# Mutating a minibinder against a TrmH-family RNA methyltransferase

The starting design was a 74-residue minibinder modelled against a TrmH-family RNA methyltransferase from Actinomycetes, possibly a single domain of it. All structures and binding verdicts here came from prediction rather than experiment.

Target sequence: MHEVFASEACLDRLPELADLAHGTLLRIASDEVLAAMADTVNPQGIVAVCSFVDVSLDSVLDAGPRLIAVMCQVRDPGNAGTVLRAADAAGADAVVLTGSSVDIYNPKAVRSTAGSLFHLPVVLGADVDELVERCRERGIGILAADGYGTVNLDQLQDQNAARRLGNESVVSEYALEAPTAWLFGNEAQGLSDDELALADHRVAVPVYGAAESLNLGTAATVCLYASARSQQGARVGNV

Starting binder: MSDEDEPYGVLVFVVDKKFLIIFIPLNENGEEFVKKYEDDEDVAIFYFENKKEAIDFLKLLKKRFPKFSLFAFS

This is the structural model for those sequences.
Amino acid sequence: MHEVFASEACLDRLPELADLAHGTLLRIASDEVLAAMADTVNPQGIVAVCSFVDVSLDSVLDAGPRLIAVMCQVRDPGNAGTVLRAADAAGADAVVLTGSSVDIYNPKAVRSTAGSLFHLPVVLGADVDELVERCRERGIGILAADGYGTVNLDQLQDQNAARRLGNESVVSEYALEAPTAWLFGNEAQGLSDDELALADHRVAVPVYGAAESLNLGTAATVCLYASARSQQGARVGNV
Amino acid sequence: MSDEDEPYGVLVFVVDKKFLIIFIPLNENGEEFVKKYEDDEDVAIFYFENKKEAIDFLKLLKKRFPKFSLFAFS
Repeated sequence: MHEVFASEACLDRLPELADLAHGTLLRIASDEVLAAMADTVNPQGIVAVCSFVDVSLDSVLDAGPRLIAVMCQVRDPGNAGTVLRAADAAGADAVVLTGSSVDIYNPKAVRSTAGSLFHLPVVLGADVDELVERCRERGIGILAADGYGTVNLDQLQDQNAARRLGNESVVSEYALEAPTAWLFGNEAQGLSDDELALADHRVAVPVYGAAESLNLGTAATVCLYASARSQQGARVGNV
Repeated sequence: MSDEDEPYGVLVFVVDKKFLIIFIPLNENGEEFVKKYEDDEDVAIFYFENKKEAIDFLKLLKKRFPKFSLFAFS
């Protein structure tokens, strides 16, 4: 018979864990046995302990990603969580946070992701220069979300639609259906001049009303969905 | 009510660079337990309508986190 003891920090925060485990917790199961137990055993409750995994940039890039969301120095947990939710919803292959970004494992950030943190790979502490270089080596285009950008997202979407309808003469700054990494900056300062200089294009989401700018999460959602929608057409191919 | 139809509460804590995730059936004891944390900003709470959804989430966690440990209690 094995007893399971929580860490001192866990017991300080959740003293009821000791009571929940009392008299009923008999053993530690292997991962394979656990999967079988979850299907065939009817326990009163379950505690899962998951160590943080250092997902490498190499492992993400070697998987042949088509859509990556990059948060550059994003420090607000709520905004980071919202961007991660948008990336998950858009079907992004990974999320990358650069150095000096918020700890995405911060409980407020975890809560803001609404479970999306567990759905896709997240790379922490990436160097943006290295990221861009590695993406380009793999044919992944780099777009910066920038309110002062000279490339208009609406035009990129229109150009994609024209190509899908067979207009081979359309002139395009960038093919949204291409493998893409989007750079998003923090809400207060946006992307730095050095970060903007890394991008292949600085892309603006147009504002049609009186607002001066979009919230980071909103801008990310629009950008990521523009790429995702364009890529769905490319996946269907020449039918 | 069958065990397959029993809803689950899932509480996520961050402790010492680990996720501590509690899956608890939402009977009277489970509902009381979850209620203690409903307003705690440091705890993420998810609800599953049945045991199958909770088990599917456990399988996802095992796939995503190679250093995964699980303990059952009653």

Binder strands 2 and 4 formed backbone hydrogen bonds with the target strand spanning Gln44 to Ser51, while binder helix 2 lay against target Phe118 and His119. Below, target residues are labelled as such, and all others are the binder's. Each mutant was built from and compared with the reference, the best design up to that point.

## Phe57→Val + Phe71→Ile

Two rings became branched aliphatic side chains. Phe57 had touched target Phe118, and Phe71 had met target Val4, Leu25, Ile28 and Val49. The mutant was inferior by the score and was dropped. It could not be placed reliably on the target, so lost hydrophobic packing is only a possible cause.

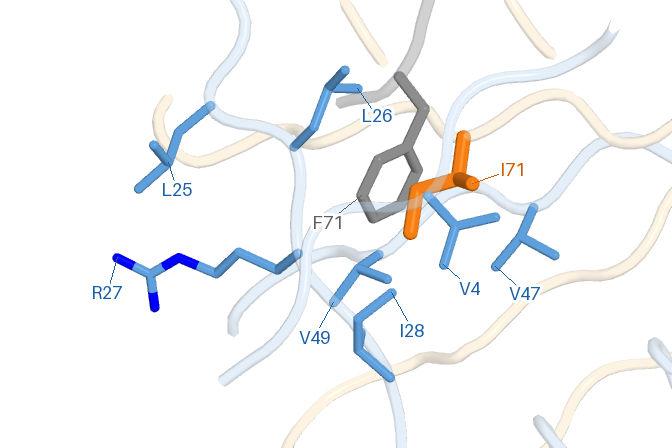
Phe71→Ile, with the old side chain gray, the new one orange and target residues, including Val4, Leu25, Ile28 and Val49, blue. In every panel, a dashed line is a polar contact in that particular model; the text goes by what most predictions agree on, which may be fewer bonds.

## Val43→Trp + Ser74→Leu

Val43, which grazed target Arg111, became tryptophan, and Ser74, beside target Gln44, became leucine. The pair was predicted to be tolerated but was not adopted. Trp43 stayed peripheral, while Leu74 reached target Cys10, Leu14, Gly45 and Ile46. Losses elsewhere, including Asp40's hydrogen bond to target Arg111, may have offset this packing.

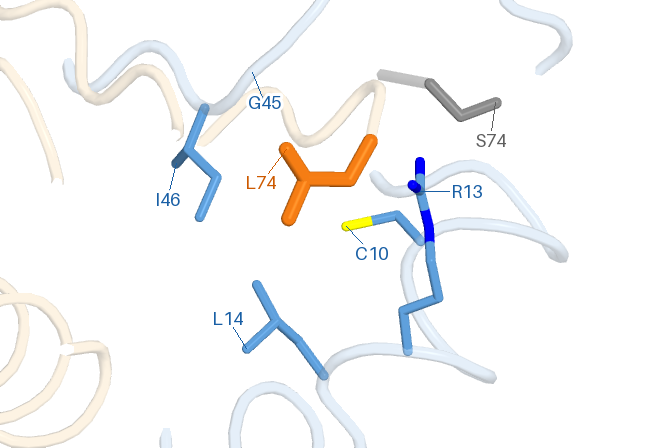
Ser74→Leu near target Cys10, Leu14 and Ile46, with the old binder overlaid on the new pose.

## Val43→Ile + Ser74→Asn

The same residues, near target Arg111 and Gln44, became isoleucine and asparagine. This mutant was superior by the score and became the reference. Both new side chains only brushed the target, although Ala44 gained contact with target Val110. The contacts do not clearly explain the gain.

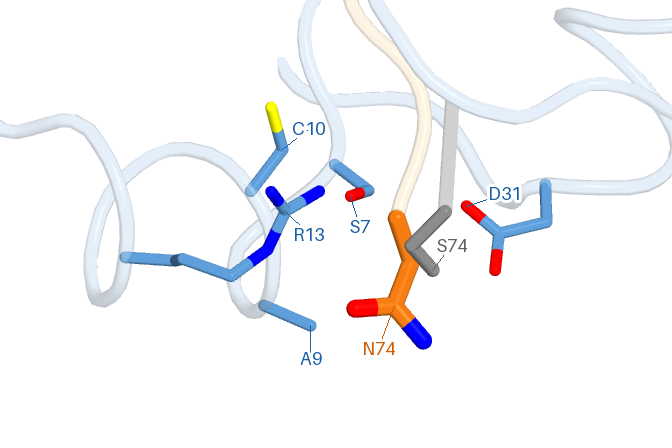
Ser74→Asn near target Ser7, Ala9 and Cys10.

## Ile21→Arg + Ala44→Arg

Arginine replaced both Ile21, which rested on target Phe118, and Ala44, which met target Val110 and Arg111. The combination was predicted to be severely damaging, and the reference stood. No dependable pose emerged. Long, positive side chains probably suited neither the hydrophobic surface nor the neighbourhood of target Arg111.

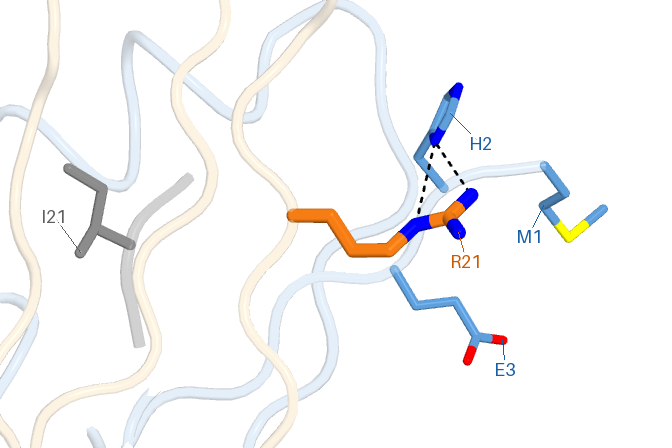
Ile21→Arg with target Met1, His2 and Glu3, the old binder overlaid on the new pose.

## Phe19→Tyr + Lys62→Met

Phe19, nestled among target Cys50, Phe52, Tyr105, Val110, Leu117 and Phe118, gained a hydroxyl. Lys62, hydrogen-bonded to the backbone of target Leu20, became methionine. Inferior by the score, the mutant was set aside. Tyr19 hydrogen-bonded to the backbone of target Tyr105 but lost packing against target Cys50, and Met62 met target His2 and Leu20. Burying a hydroxyl may have cost more than its bond repaid.

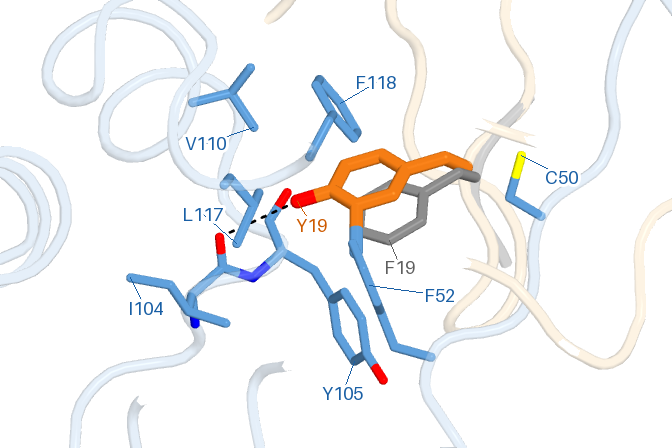
Phe19→Tyr among target Cys50, Phe52, Tyr105 and Phe118.

## Glu41→Gln + Phe57→Leu

Glu41, skimming target Lys108 and Arg111, became glutamine, and Phe57, against target Phe118, became leucine. These mutations were predicted to be damaging and were not kept. Gln41 made a backbone hydrogen bond to target Arg111, but Leu57 scarcely reached target Phe118. As with valine earlier, position 57 may have missed its ring.

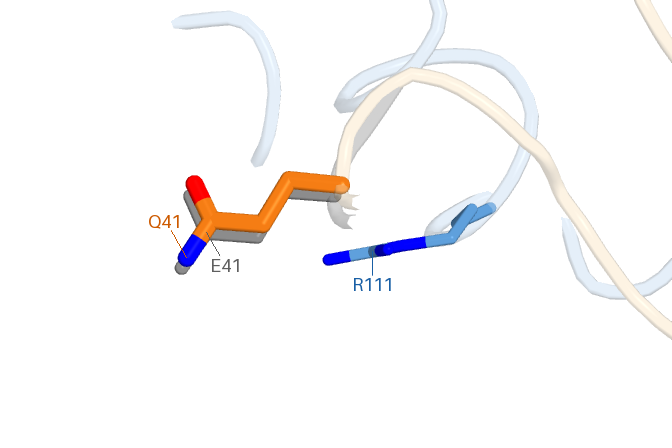
Glu41→Gln beside target Arg111.

## Ile22→Val + Ala44→Leu

Ile22, in marginal contact with target Ile46 and Val47, shrank to valine. Ala44, against target Val110 and Arg111, grew to leucine. The result was superior by the score and became the reference. Val22 remained marginal, whereas Leu44 lay against target Arg111 and Ala114, and Val14 gained target Val110. Leucine plausibly filled this surface better, though its effect was not isolated.

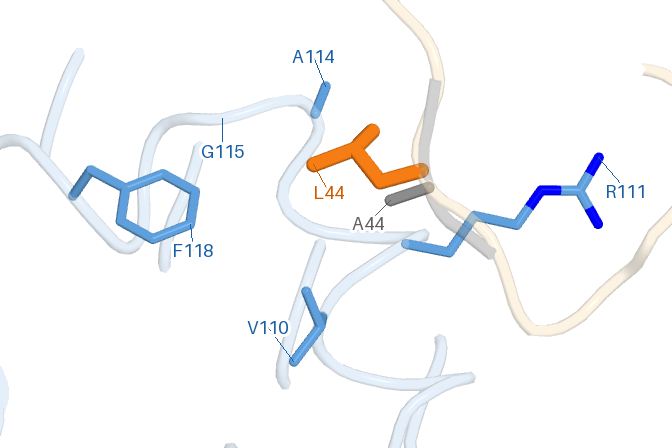
Ala44→Leu near target Val110, Arg111 and Ala114.

## Asp5→Asn + Asn29→Asp

Asp5, without a lasting target contact, lost its charge, and Asn29, at the fringe of target Gln44, acquired one. The exchange was predicted to be neutral, leaving the reference in place. Contacts were unchanged, as might be expected of peripheral positions.

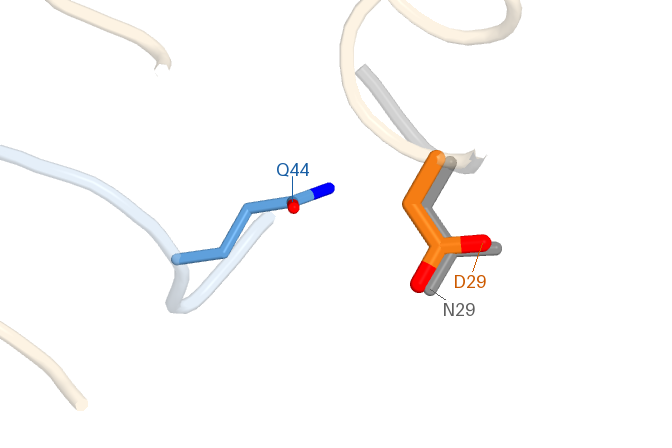
Asn29→Asp beside target Gln44.

## Asp3→Ser + Phe46→Met

Serine and methionine replaced Asp3 and Phe46, neither of which consistently touched the target in the reference. The pair was predicted to be advantageous and was carried forward. Met46 grazed target Ala114 and Gly115 as the binder shifted. Phe73 gained target Ile46, while Lys51 lost a salt bridge to target Glu16. Flexible methionine may have eased reseating, but the contacts leave the cause uncertain.

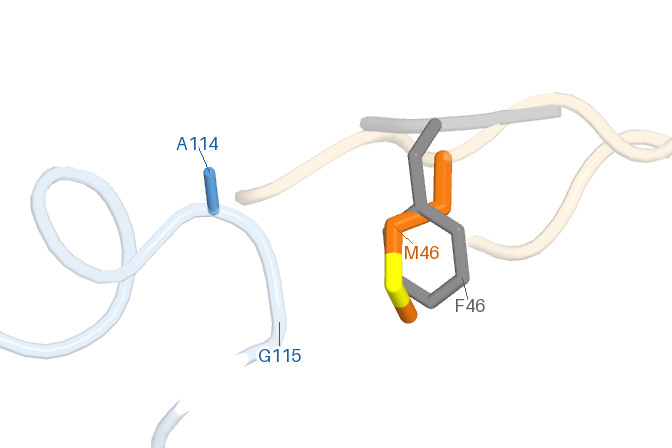
Phe46→Met near target Ala114 and Gly115.

## Phe19→Val + Ile55→Thr

Phe19, in its hydrophobic pocket, became valine, and Ile55, now without a regular partner, became threonine. The mutant was far inferior by the score and was discarded. Val19 kept its backbone pairing but lost packing against target Cys50, Val110 and Leu117, probably leaving the pocket underfilled.

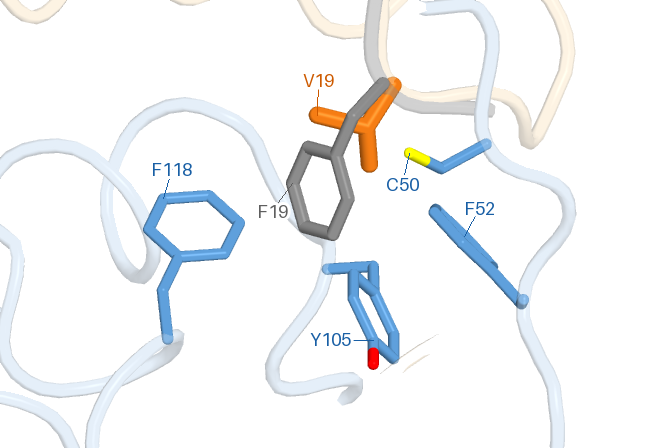
Phe19→Val among target Cys50, Phe52, Tyr105 and Phe118.

## Asp16→Val + Ser69→Val

Valine replaced both Asp16, a loop residue lacking stable target contact, and Ser69, whose backbone paired with target Val49. This was predicted to be highly damaging, and neither mutation was kept. The pairing survived, but the binder moved and Arg64 lost target Leu120. Crowding at position 69 or a disturbed loop at 16 could have been responsible.

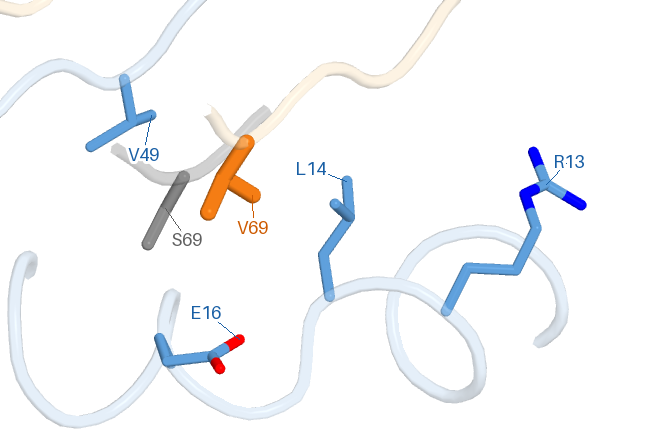
Ser69→Val with target Arg13, Leu14, Glu16 and Val49.

## Val22→Ile + Leu44→Glu

Val22, near target Ile46 and Val47, reverted to isoleucine, while Leu44, against target Arg111 and Ala114, became glutamate. The mutant was inferior by the score, so the reference held. Ile22 touched target Leu14. Glu44 kept leucine's neighbours without forming a salt bridge, suggesting that its charge was poorly compensated.

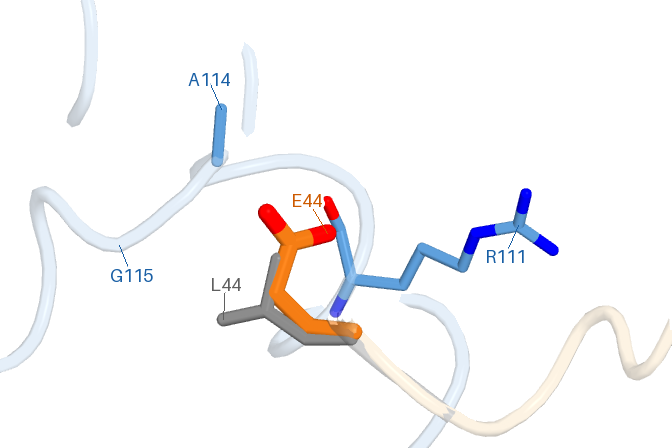
Leu44→Glu near target Arg111, Ala114 and Gly115.

## Phe68→Leu + Phe73→Leu

Leucine replaced Phe68, which covered target Ala48 and Cys50, and Phe73, which spanned target Met37, Pro43 and Gly45 to Val47. The pair was predicted to be tolerated, without displacing the reference. In a shifted pose, Leu68 retained target Cys50 and Leu73 met target Val4 and Gly45. New packing elsewhere, including Leu60 against target Phe118, may have compensated for the rings.

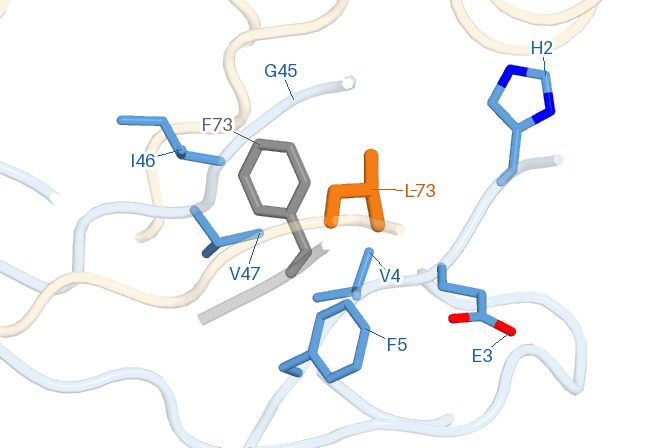
Phe73→Leu near target Val4, Gly45, Ile46 and Val47.

## Tyr8→Gln + Leu44→Phe

Tyr8, which had no persistent target contact, became glutamine, and Leu44, on target Arg111 and Ala114, became phenylalanine. Predicted to be damaging, the pair was dropped. Phe44 additionally reached target Gly115, but Val14 lost target Val110 and Arg64 lost its hydrogen bond to target Phe118. The ring may have been too bulky, or Tyr8 may have supported the fold.

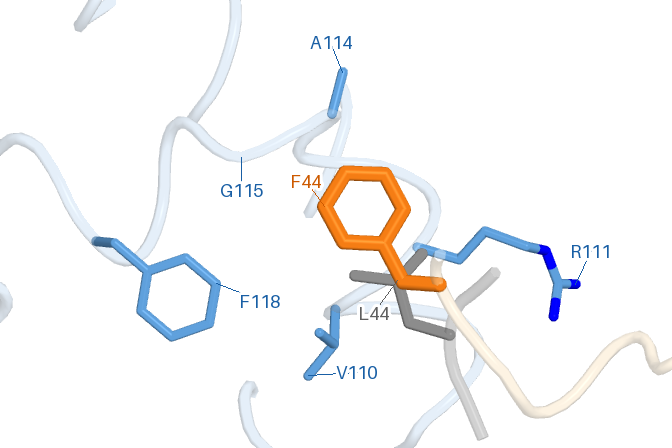
Leu44→Phe near target Arg111, Ala114 and Gly115.

## Ile43→Val + Leu58→Val

Ile43 and Leu58, lightly touching target Arg111 and Ala48 respectively, both became valine. The mutant was about level by the score and was not adopted. Val43 remained peripheral and Val58 met target Leu34, so both positions seemed able to accept a smaller hydrophobic residue.

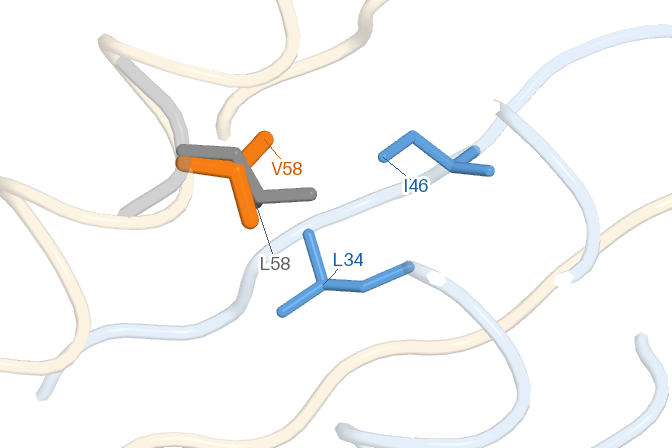
Leu58→Val with target Leu34 and Ile46.

## Val15→Met + Ile21→Met

Methionine replaced Val15, which lacked a consistent target partner, and Ile21, which paired with target Ala48 and touched target Phe118. The mutant was markedly inferior by the score and was rejected. Met21 kept both contacts, but the binder shifted and Phe65 lost target Val53. The contacts explain little, though strand 2 may have depended on β-branched residues, which favor extended backbones.

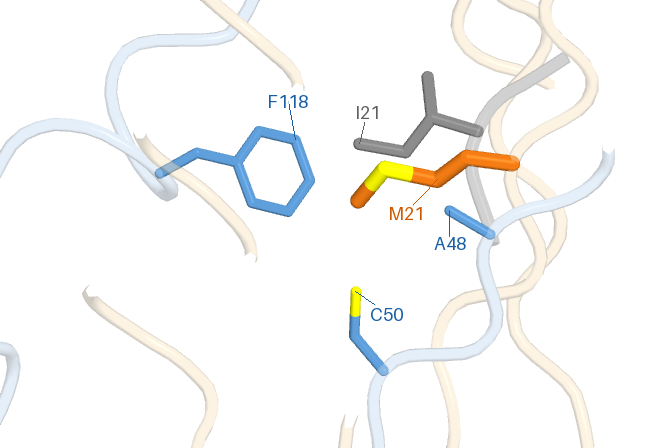
Ile21→Met near target Ala48, Cys50 and Phe118.

## Glu41→Asp + Ser69→Ala

Glu41, at the edge of target Lys108 and Arg111, shortened to aspartate, and Ser69, paired with target Val49, lost its hydroxyl. The mutations were predicted to be damaging and were not retained. Asp41 also brushed target Pro107 and Ala69 kept the pairing, so the contacts offer no clear explanation.

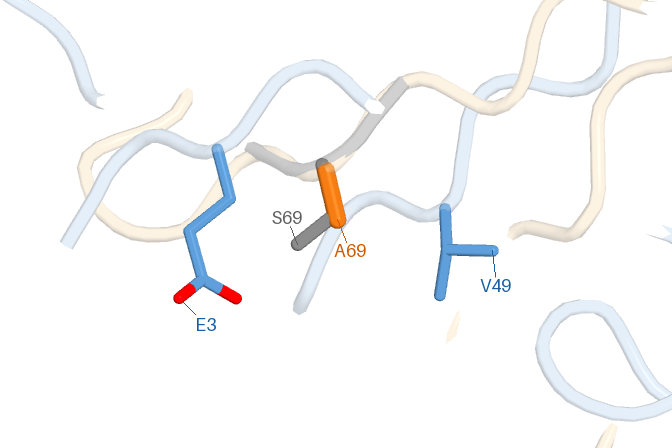
Ser69→Ala with target Glu3 and Val49.

## The final design and what the target wants

The best design carried Asp3→Ser + Ile22→Val + Val43→Ile + Ala44→Leu + Phe46→Met + Ser74→Asn. It was far superior to the start by the score, with a confidently predicted interface.

Final binder: MSSEDEPYGVLVFVVDKKFLIVFIPLNENGEEFVKKYEDDEDILIMYFENKKEAIDFLKLLKKRFPKFSLFAFN

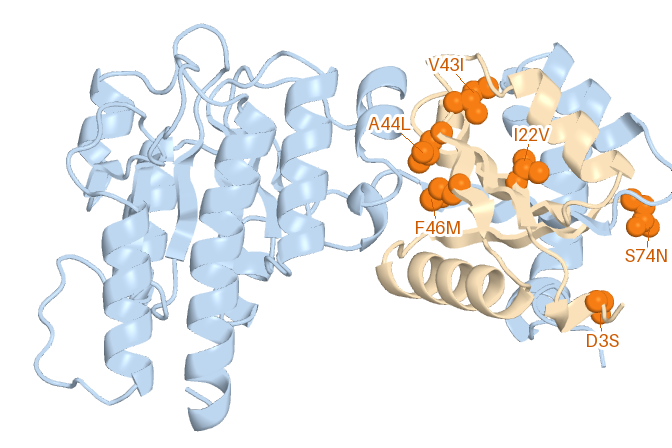
The final complex, with the target pale blue, the binder pale orange and side chains that differ from the start as orange spheres.

The predictions favored a binder that paired with the target strand through the backbones of residues 19, 21 and 23 and of residues 67, 69, 71 and 73. They also favored a hydrophobic cluster around target Phe118, including pocket-filling Phe19, β-branched Ile21, Phe57, Leu61 and Phe65, with Arg64 hydrogen-bonding to the target backbone. A medium aliphatic residue, leucine, fared best at position 44, alongside Val22, and the preferred design had Met46 and Ser69. Positions 43 and 74 were permissive, and 68 and 73 accepted leucine.

Because mutations came in pairs, each single-residue preference is an inference. With that caution, the predictions argued against a smaller or hydroxyl-bearing residue at 19, arginine or methionine at 21, a charge or aromatic ring at 44, loss of the ring at 57, and a nonpolar replacement for Ser69.